Side-chain chemistry of a minibinder against the ribonuclease P protein

How does a small protein hold on to a surface where positive charges lie beside exposed hydrophobic groups? Arginine and lysine offer salt bridges, but burying a charge costs it the water around it, while the neighbouring valines and tyrosines call for a close fit. This was the problem posed by a site on our target, the ribonuclease P protein component. All structures and binding effects described here were predicted by computation, not measured.

The target sequence was: MLAGAHRITAGDDYKLVVRRGVRIVGPHLVTYLRRNPEKAPARFGFIVAKSIGGAVRRNRVRRRLKAASFALLGSTRPGTDVVIRALPSSTDAPWSILHAELSDALEKFQRTSGPSGAGKNQATIRLDR

The starting design, a helical minibinder of 63 residues, was: GVEEIVDRIPNMSEKELKELFKELQKDKDFANEVLDQFYTKYSGQLTPPISKFLDELEIFLDQ

Folding the sequences together gives this model.
Amino acid sequence: MLAGAHRITAGDDYKLVVRRGVRIVGPHLVTYLRRNPEKAPARFGFIVAKSIGGAVRRNRVRRRLKAASFALLGSTRPGTDVVIRALPSSTDAPWSILHAELSDALEKFQRTSGPSGAGKNQATIRLDR
Amino acid sequence: GVEEIVDRIPNMSEKELKELFKELQKDKDFANEVLDQFYTKYSGQLTPPISKFLDELEIFLDQ
């Protein structure tokens, strides 16, 4: 469902999001967000490491995060790059919880970054439980 | 073990964090465990040196 135009494929772009973006830490996800040029489509990258569980669990988490990202495209401003690390607790979380956590991270970032692209800080923001 | 390392990170100096980074590069599975447990346990204790350490570790692990 999440088309290639909405996927982060270049390693340098990925590194830039992690290194220069805002980090938002929630109970199930660590979400890195960065503005890129406003004409670029929103793009998503996913980190689902072996530490979270076996291959079946990892594939399910990956599919759920891709689906949540696709569902949130309409509310994600263009020129937004997002990298999402799944934490171990995500394997047991309902889809609705992962979707809500990602939605909250996006809303928080979009409020703080503004249309002028001022979201270039390296701050860490924690989502409350 | 992973837990012992994770519990020390909040009190590590920038120099100690750089040394830890070098050791974690030797075992990506172990490093991912450290990263996951640190975010789970100490997400409220991210100083600038710790934040840089976490970012660089994340970048290394994705390679």
């Amino acid at each position: 469902m999440l088309a290639g135009a909405h996927r982060i494929t270049a390693g340098d772009d990925y590194k830039l999001v992690v290194r220069r973006g805002v980090r938002i830490v929630g109970p199930h996800l660590v979400t890195y967000l960065r503005r890129n040029p406003e004409k670029a489509p929103a793009r998503f990258g996913f980190i689902v490491a072996k530490s979270i569980g076996g291959a079946v669990r990892r594939n399910r988490v990956r599919r759920r995060l891709k689906a949540a990202s696709f569902a949130l495209l309409g509310s994600t401003r263009p020129g937004t790059d997002v990298v999402i690390r799944a934490l171990p607790s995500s394997t047991d979380a309902p889809w609705s919880i992962l979707h809500a956590e990602l939605s909250d991270a996006l809303e928080k970032f979009q409020r703080t970054s503004g249309p002028s692209g001022a979201g270039k800080n390296q701050a860490t923001i924690r989502l409350d439980r | 073990g992973v837990e012992e390392i994770v519990d020390r990170i909040p009190n590590m100096s920038e120099k100690e964090l750089k040394e830890l980074f070098k050791e974690l590069q030797k075992d990506k599975d172990f490093a991912n465990e450290v990263l996951d447990q640190f975010y789970t346990k100490y997400s409220g204790q991210l100083t600038p040196p710790i934040s840089k350490f976490l970012d660089e570790l994340e970048i290394f692990l994705d390679q």

The binder faced the target mainly with its third and fourth helices. Its Asp36 and Glu58 paired with target Arg85, its Asp55 with target Arg23, and its Glu56 with target Arg19, while its Tyr39 lay across the target's strands. Each candidate was made from the best design so far, called the parent, and compared with it.

The first candidate changed binder Gly44 to His and Glu58 to Tyr, and it was predicted to bind far worse. Gly44 had only grazed target Arg126, but Glu58 had sat among target Val18, Tyr32, Ile47 and Arg85, hydrogen-bonded to the tyrosine. An aromatic ring may have been too bulky there, although the complex could not be modelled reliably and neither substitution was isolated.

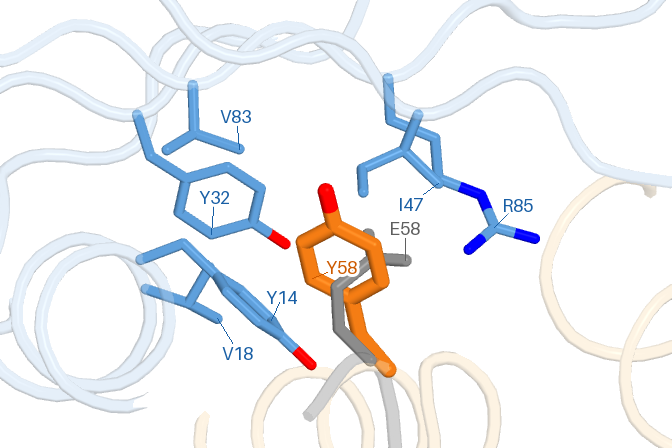
Glu58 to Tyr near target Val18, Tyr32, Ile47 and Arg85, with the old side chain gray, the new one orange and target residues blue. In every panel, a dashed line is a polar contact in that particular model; the description keeps to bonds found in a majority of the models.

Changing binder Asn32 to Asp and Glu58 to Thr gave a poorer predicted binder. In the parent, Asn32 on the third helix had touched target Ala49 and hydrogen-bonded to target Arg85. Both substitutions thus altered the charge around one arginine, but with no dependable placement of the binder, contacts could not say which mattered.

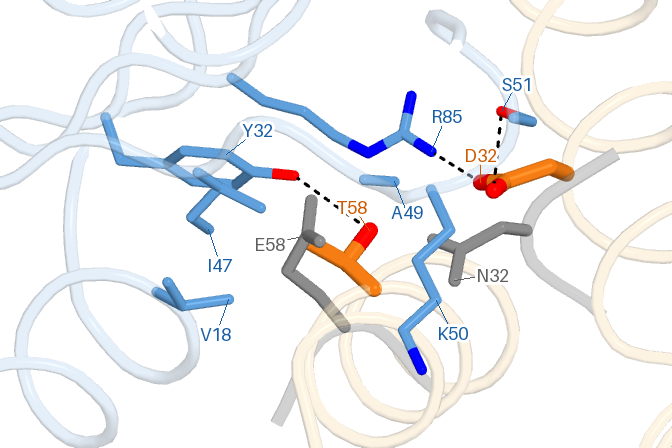
Glu58 to Thr and Asn32 to Asp, with target Val18, Tyr32, Ala49 and Arg85.

With binder Phe21 changed to Leu and Glu56 to Lys, the candidate underperformed badly in silico, and its position on the target was uncertain. Phe21, on the second helix, had made no consistent target contact. The lysine replaced the acidic partner of target Arg19 with a like charge, so repulsion was a plausible cause, though an effect on the binder's fold was also possible.

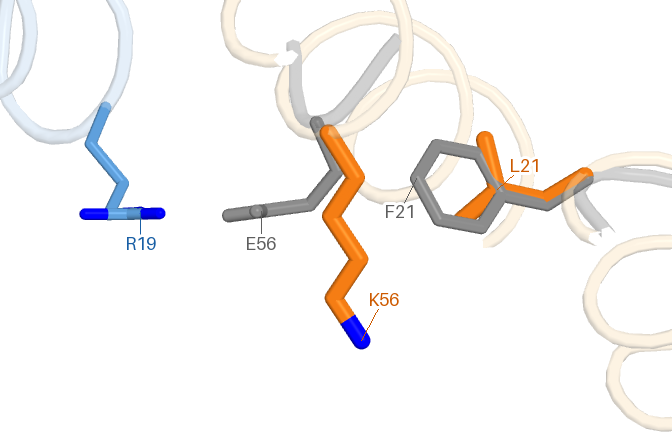
Glu56 to Lys and Phe21 to Leu, laid onto the parent's pose, with target Arg19.

Binder Glu56 to Gln, on its own, was predicted to bind far worse. Glutamine has nearly the shape of glutamate and can still form hydrogen bonds, but it cannot make a salt bridge with target Arg19. No trustworthy complex emerged, which suggested that the charge itself mattered here.

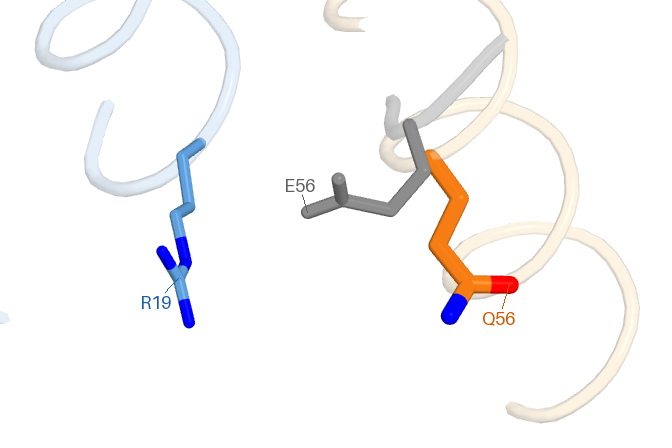
Glu56 to Gln beside target Arg19.

Next came binder Ser43 to Trp with Leu54 to Asp, a far poorer predicted binder that had no well-defined placement. The small loop serine had rested against target Val25, and the leucine had brushed target Arg23. The indole may have crowded the loop, or aspartate, a poor helix former, may have unsettled the fourth helix.

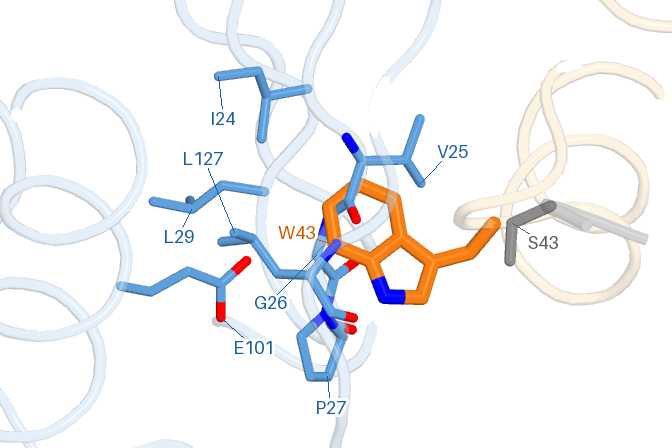
Ser43 to Trp, laid onto the parent's pose, near target Ile24, Val25, Gly26 and Pro27.

The single substitution of binder Ser43 to Tyr underperformed by a wide margin in silico. No reliable contacts could be read from it, but together with the tryptophan result it suggested that the space beside target Val25 did not suit a large aromatic ring.

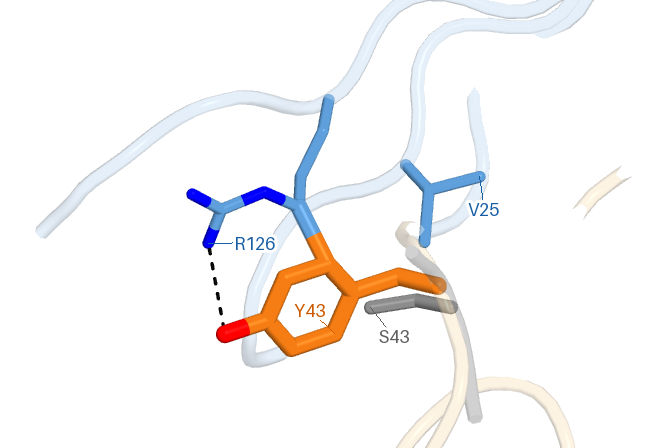
Ser43 to Tyr with target Val25 and Arg126.

A candidate taking binder Leu54 to Phe and Glu56 to Asn was predicted to bind far worse, with its orientation unresolved. Leu54 had been marginal to the interface, whereas the asparagine again removed the charge facing target Arg19. That fitted the glutamine result, although the phenylalanine could have contributed.

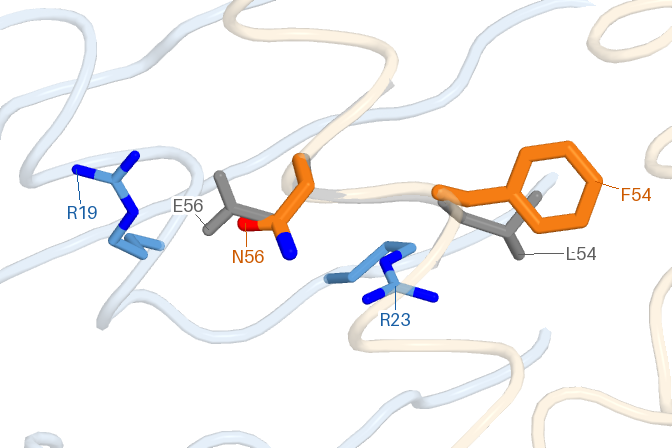
Glu56 to Asn and Leu54 to Phe, laid onto the parent's pose, with target Arg19 and Arg23.

Binder Glu58 to Thr, made alone, greatly outperformed the starting design in silico and replaced it as the parent. Threonine gave up the salt bridge to target Arg85 and the hydrogen bond to target Tyr32, keeping only the contact with target Val18. Binder Asp62 gained a hydrogen bond to target Tyr14 and contact with target Ile47, while binder Asn32 and Ser43 lost touch with target Ala49 and Val25, respectively.

Why might losing a salt bridge help? Perhaps the long, charged glutamate cost more to bury in this partly hydrophobic spot than it repaid, and a short side chain let the helix settle. The result also implicated Asn32 to Asp in the earlier loss, since that candidate differed from this one by nothing else.

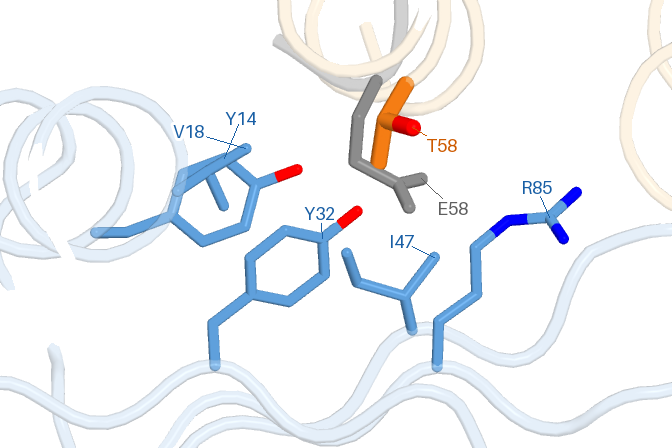
Glu58 to Thr among target Tyr14, Val18, Tyr32, Ile47 and Arg85.

On this parent, binder Tyr42 to Phe with Thr58 to Gln produced a far poorer predicted binder, which could not be placed with confidence. Tyr42 had formed a backbone hydrogen bond with target Arg126, and Thr58 had leaned on target Val18. Glutamine restored a long polar side chain at position 58, consistent with a preference for something compact, but the lost tyrosine hydroxyl could not be excluded as a cause.

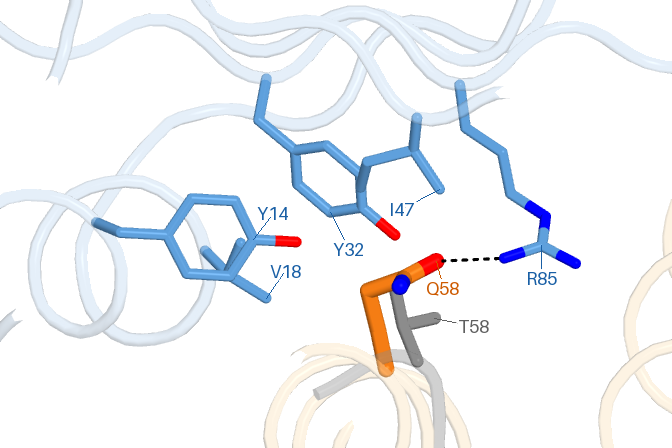
Thr58 to Gln with target Val18, Tyr32, Ile47 and Arg85.

Binder Tyr39 to Trp together with Asp55 to Tyr was predicted to bind far worse. Tyr39 had covered target Arg23, Val25, Val30 and Leu87, with hydrogen bonds to target Arg23 and Tyr32 and a backbone hydrogen bond with target Arg126. Asp55 had paired with the same Arg23. Enlarging both neighbours of that arginine while removing the charge may have been too much, though there was no credible complex to inspect.

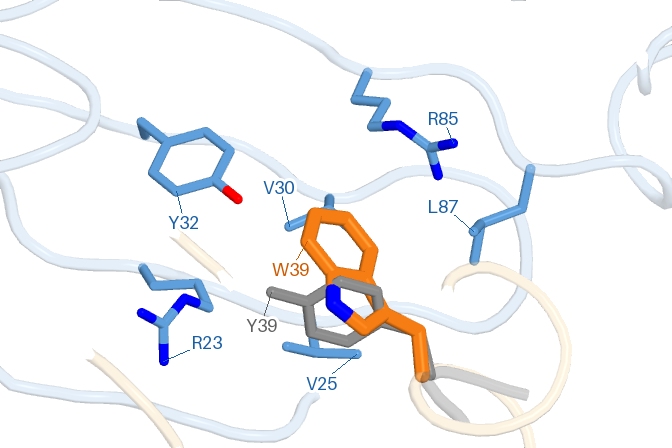
Tyr39 to Trp, laid onto the parent's pose, with target Arg23, Val25, Val30, Tyr32 and Leu87.

The combination of binder Ser43 to Ala and Asp55 to Thr underperformed heavily in silico. Alanine kept serine's contact with target Arg126 and added target Val25. Threonine stayed against target Val18 and reached target Arg19, but it traded the salt bridge with target Arg23 for a hydrogen bond, and binder Tyr39 lost its own hydrogen bond to that arginine. A looser hold on Arg23 may have mattered in this parent, but the alanine could equally have been responsible.

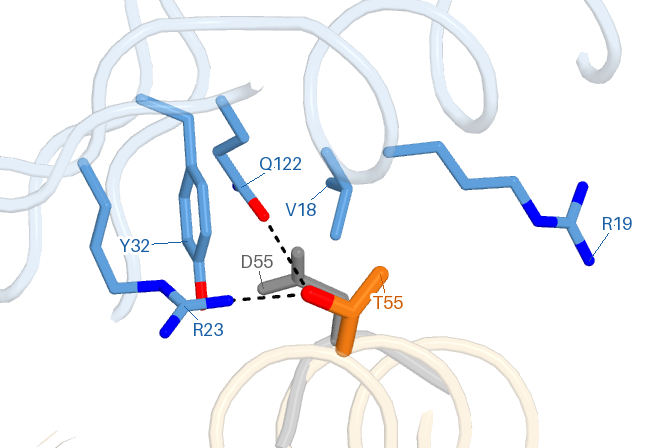
Asp55 to Thr with target Val18, Arg19, Arg23, Tyr32 and Gln122.

Changing binder Tyr39 to Trp and Asp62 to Leu gave a better predicted binder, and both substitutions were carried forward. Tryptophan covered the same target patch of Arg23, Val25, Val30 and Leu87 without tyrosine's hydrogen bonds. Leucine stayed against target Tyr14 and Ile47, giving up aspartate's hydrogen bond to Tyr14. Burying more nonpolar surface probably outweighed those losses, although neither substitution could be credited alone.

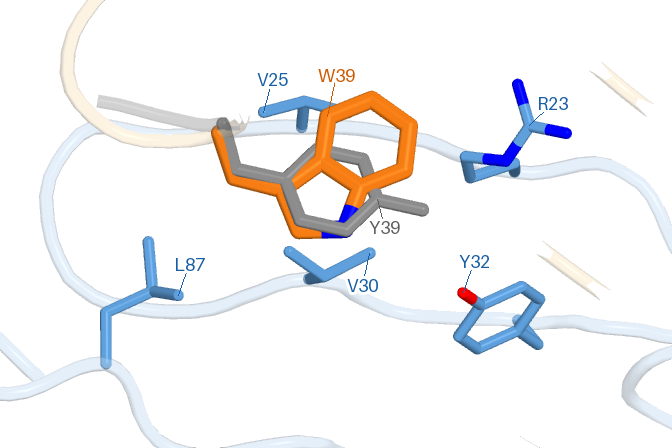
Tyr39 to Trp against target Arg23, Val25, Val30, Tyr32 and Leu87.

Binder Leu35 to Glu was predicted to bind worse than this new parent. Glutamate kept leucine's contact with target Arg85 and added a salt bridge, and binder Thr58 gained a hydrogen bond to target Tyr32. However, binder Asp36 already paired with that arginine, so an adjacent acid may have brought more repulsion and dehydration cost than attraction.

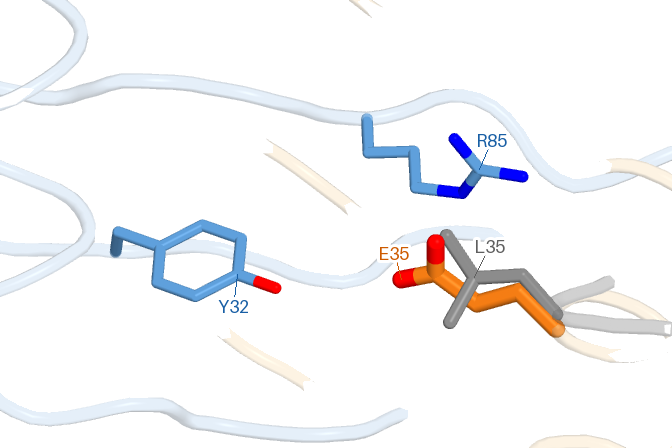
Leu35 to Glu with target Tyr32 and Arg85.

With binder Glu33 changed to Asp and Leu35 to Met, the candidate underperformed severely in silico. Either acid at position 33 only skimmed target Ser51. Methionine made just a glancing contact with target Arg85, where leucine had sat firmly, and the binder's own Ser51 lost its backbone hydrogen bond with target Arg23. Leucine's branched shape may have fitted better, though aspartate could also have weakened the helix.

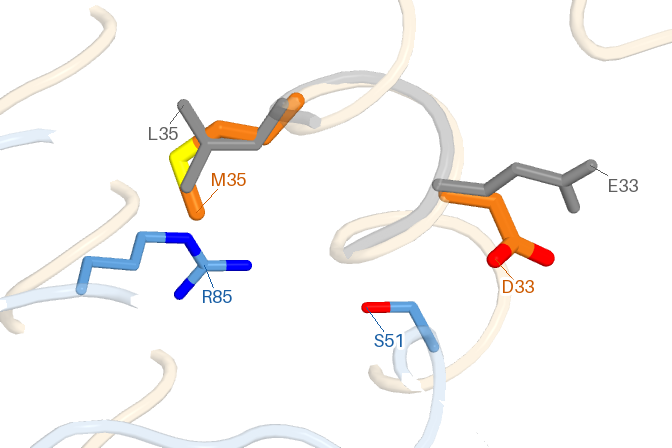
Leu35 to Met and Glu33 to Asp, with target Ser51 and Arg85.

Binder Asn32 to Asp with Ser43 to Ala made a far poorer predicted binder. Aspartate turned a hydrogen bond with target Arg85 into a salt bridge and touched target Ala49, while alanine reached target Val25 where serine had lacked a steady partner. Binder Ser51 lost its backbone hydrogen bond with target Arg23. These contacts did not readily explain so large a drop, though each substitution had appeared in an earlier losing candidate.

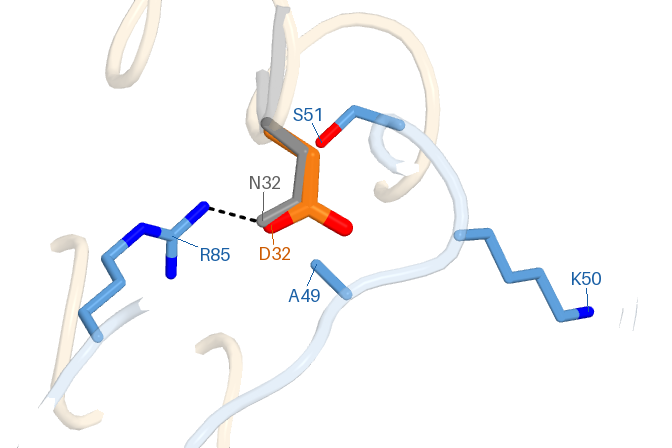
Asn32 to Asp with target Ala49, Lys50, Ser51 and Arg85.

Binder Ser43 to Pro with Asp55 to Thr outperformed the parent in silico, and both were kept. Proline lightly brushed target Val25 and Arg126, where serine had made no lasting contact. Threonine remained on target Val18 and exchanged the salt bridge for hydrogen bonds to target Arg23 and Gln122. Binder Asp36 gained contact with target Leu87, and binder Leu62 with target Lys15.

The backbone hydrogen bond between binder Ser51 and target Arg23 disappeared here too, so its loss alone was unlikely to explain the preceding declines. Proline may have stiffened the loop in a useful shape. Thr55 had earlier fared badly alongside Ala43 in a different parent, so its own contribution remained uncertain.

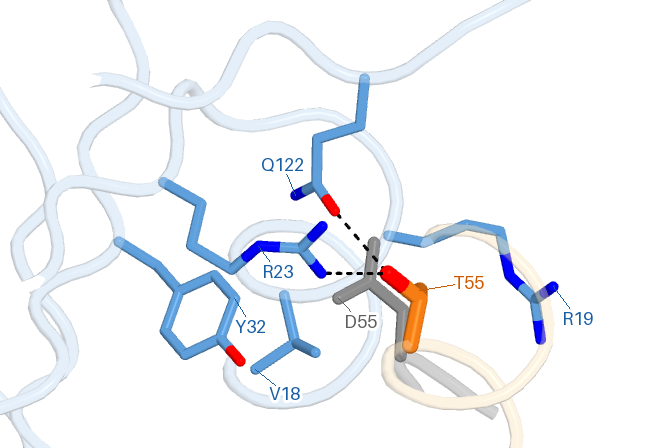
Asp55 to Thr near target Val18, Arg19, Arg23, Tyr32 and Gln122.

That candidate was the best overall and was predicted to bind far better than the start. It carried Trp39, Pro43, Thr55, Thr58 and Leu62, and its interface was modelled with confidence.

Its sequence was: GVEEIVDRIPNMSEKELKELFKELQKDKDFANEVLDQFWTKYPGQLTPPISKFLTELTIFLLQ

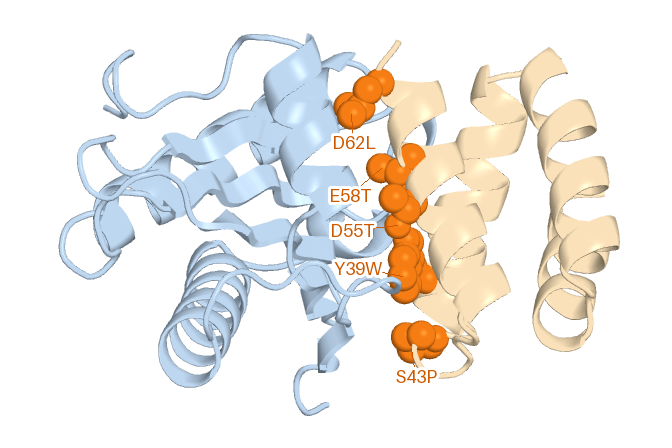
The whole final complex, with the target pale blue, the binder pale orange and the side chains that differ from the start as orange spheres.

So what did this target want from a binder? On the fourth helix, the predictions favored an acid at position 56 facing target Arg19, and a compact, neutral threonine at 58 against target Val18, both supported by single substitutions. The best design also set nonpolar Ile59 against target Lys15, Val18 and Arg19, and Leu62 against target Tyr14, Lys15 and Ile47. On the third helix, the predictions favored a large aromatic at 39 over target Val25, Val30 and Leu87, with neutral Asn32 and Leu35 beside target Arg85, whose acidic partner, binder Asp36, was never varied. Trp39 with Leu62, and Pro43 with Thr55, were supported only as pairs.

The predictions argued against neutralizing or reversing the charge at binder position 56, placing an aromatic ring at 43, adding acids around target Arg85 and, less certainly, using long side chains at 58. Positively charged as this site was, the models favored well-placed acids amid close nonpolar packing over a salt bridge at every opportunity.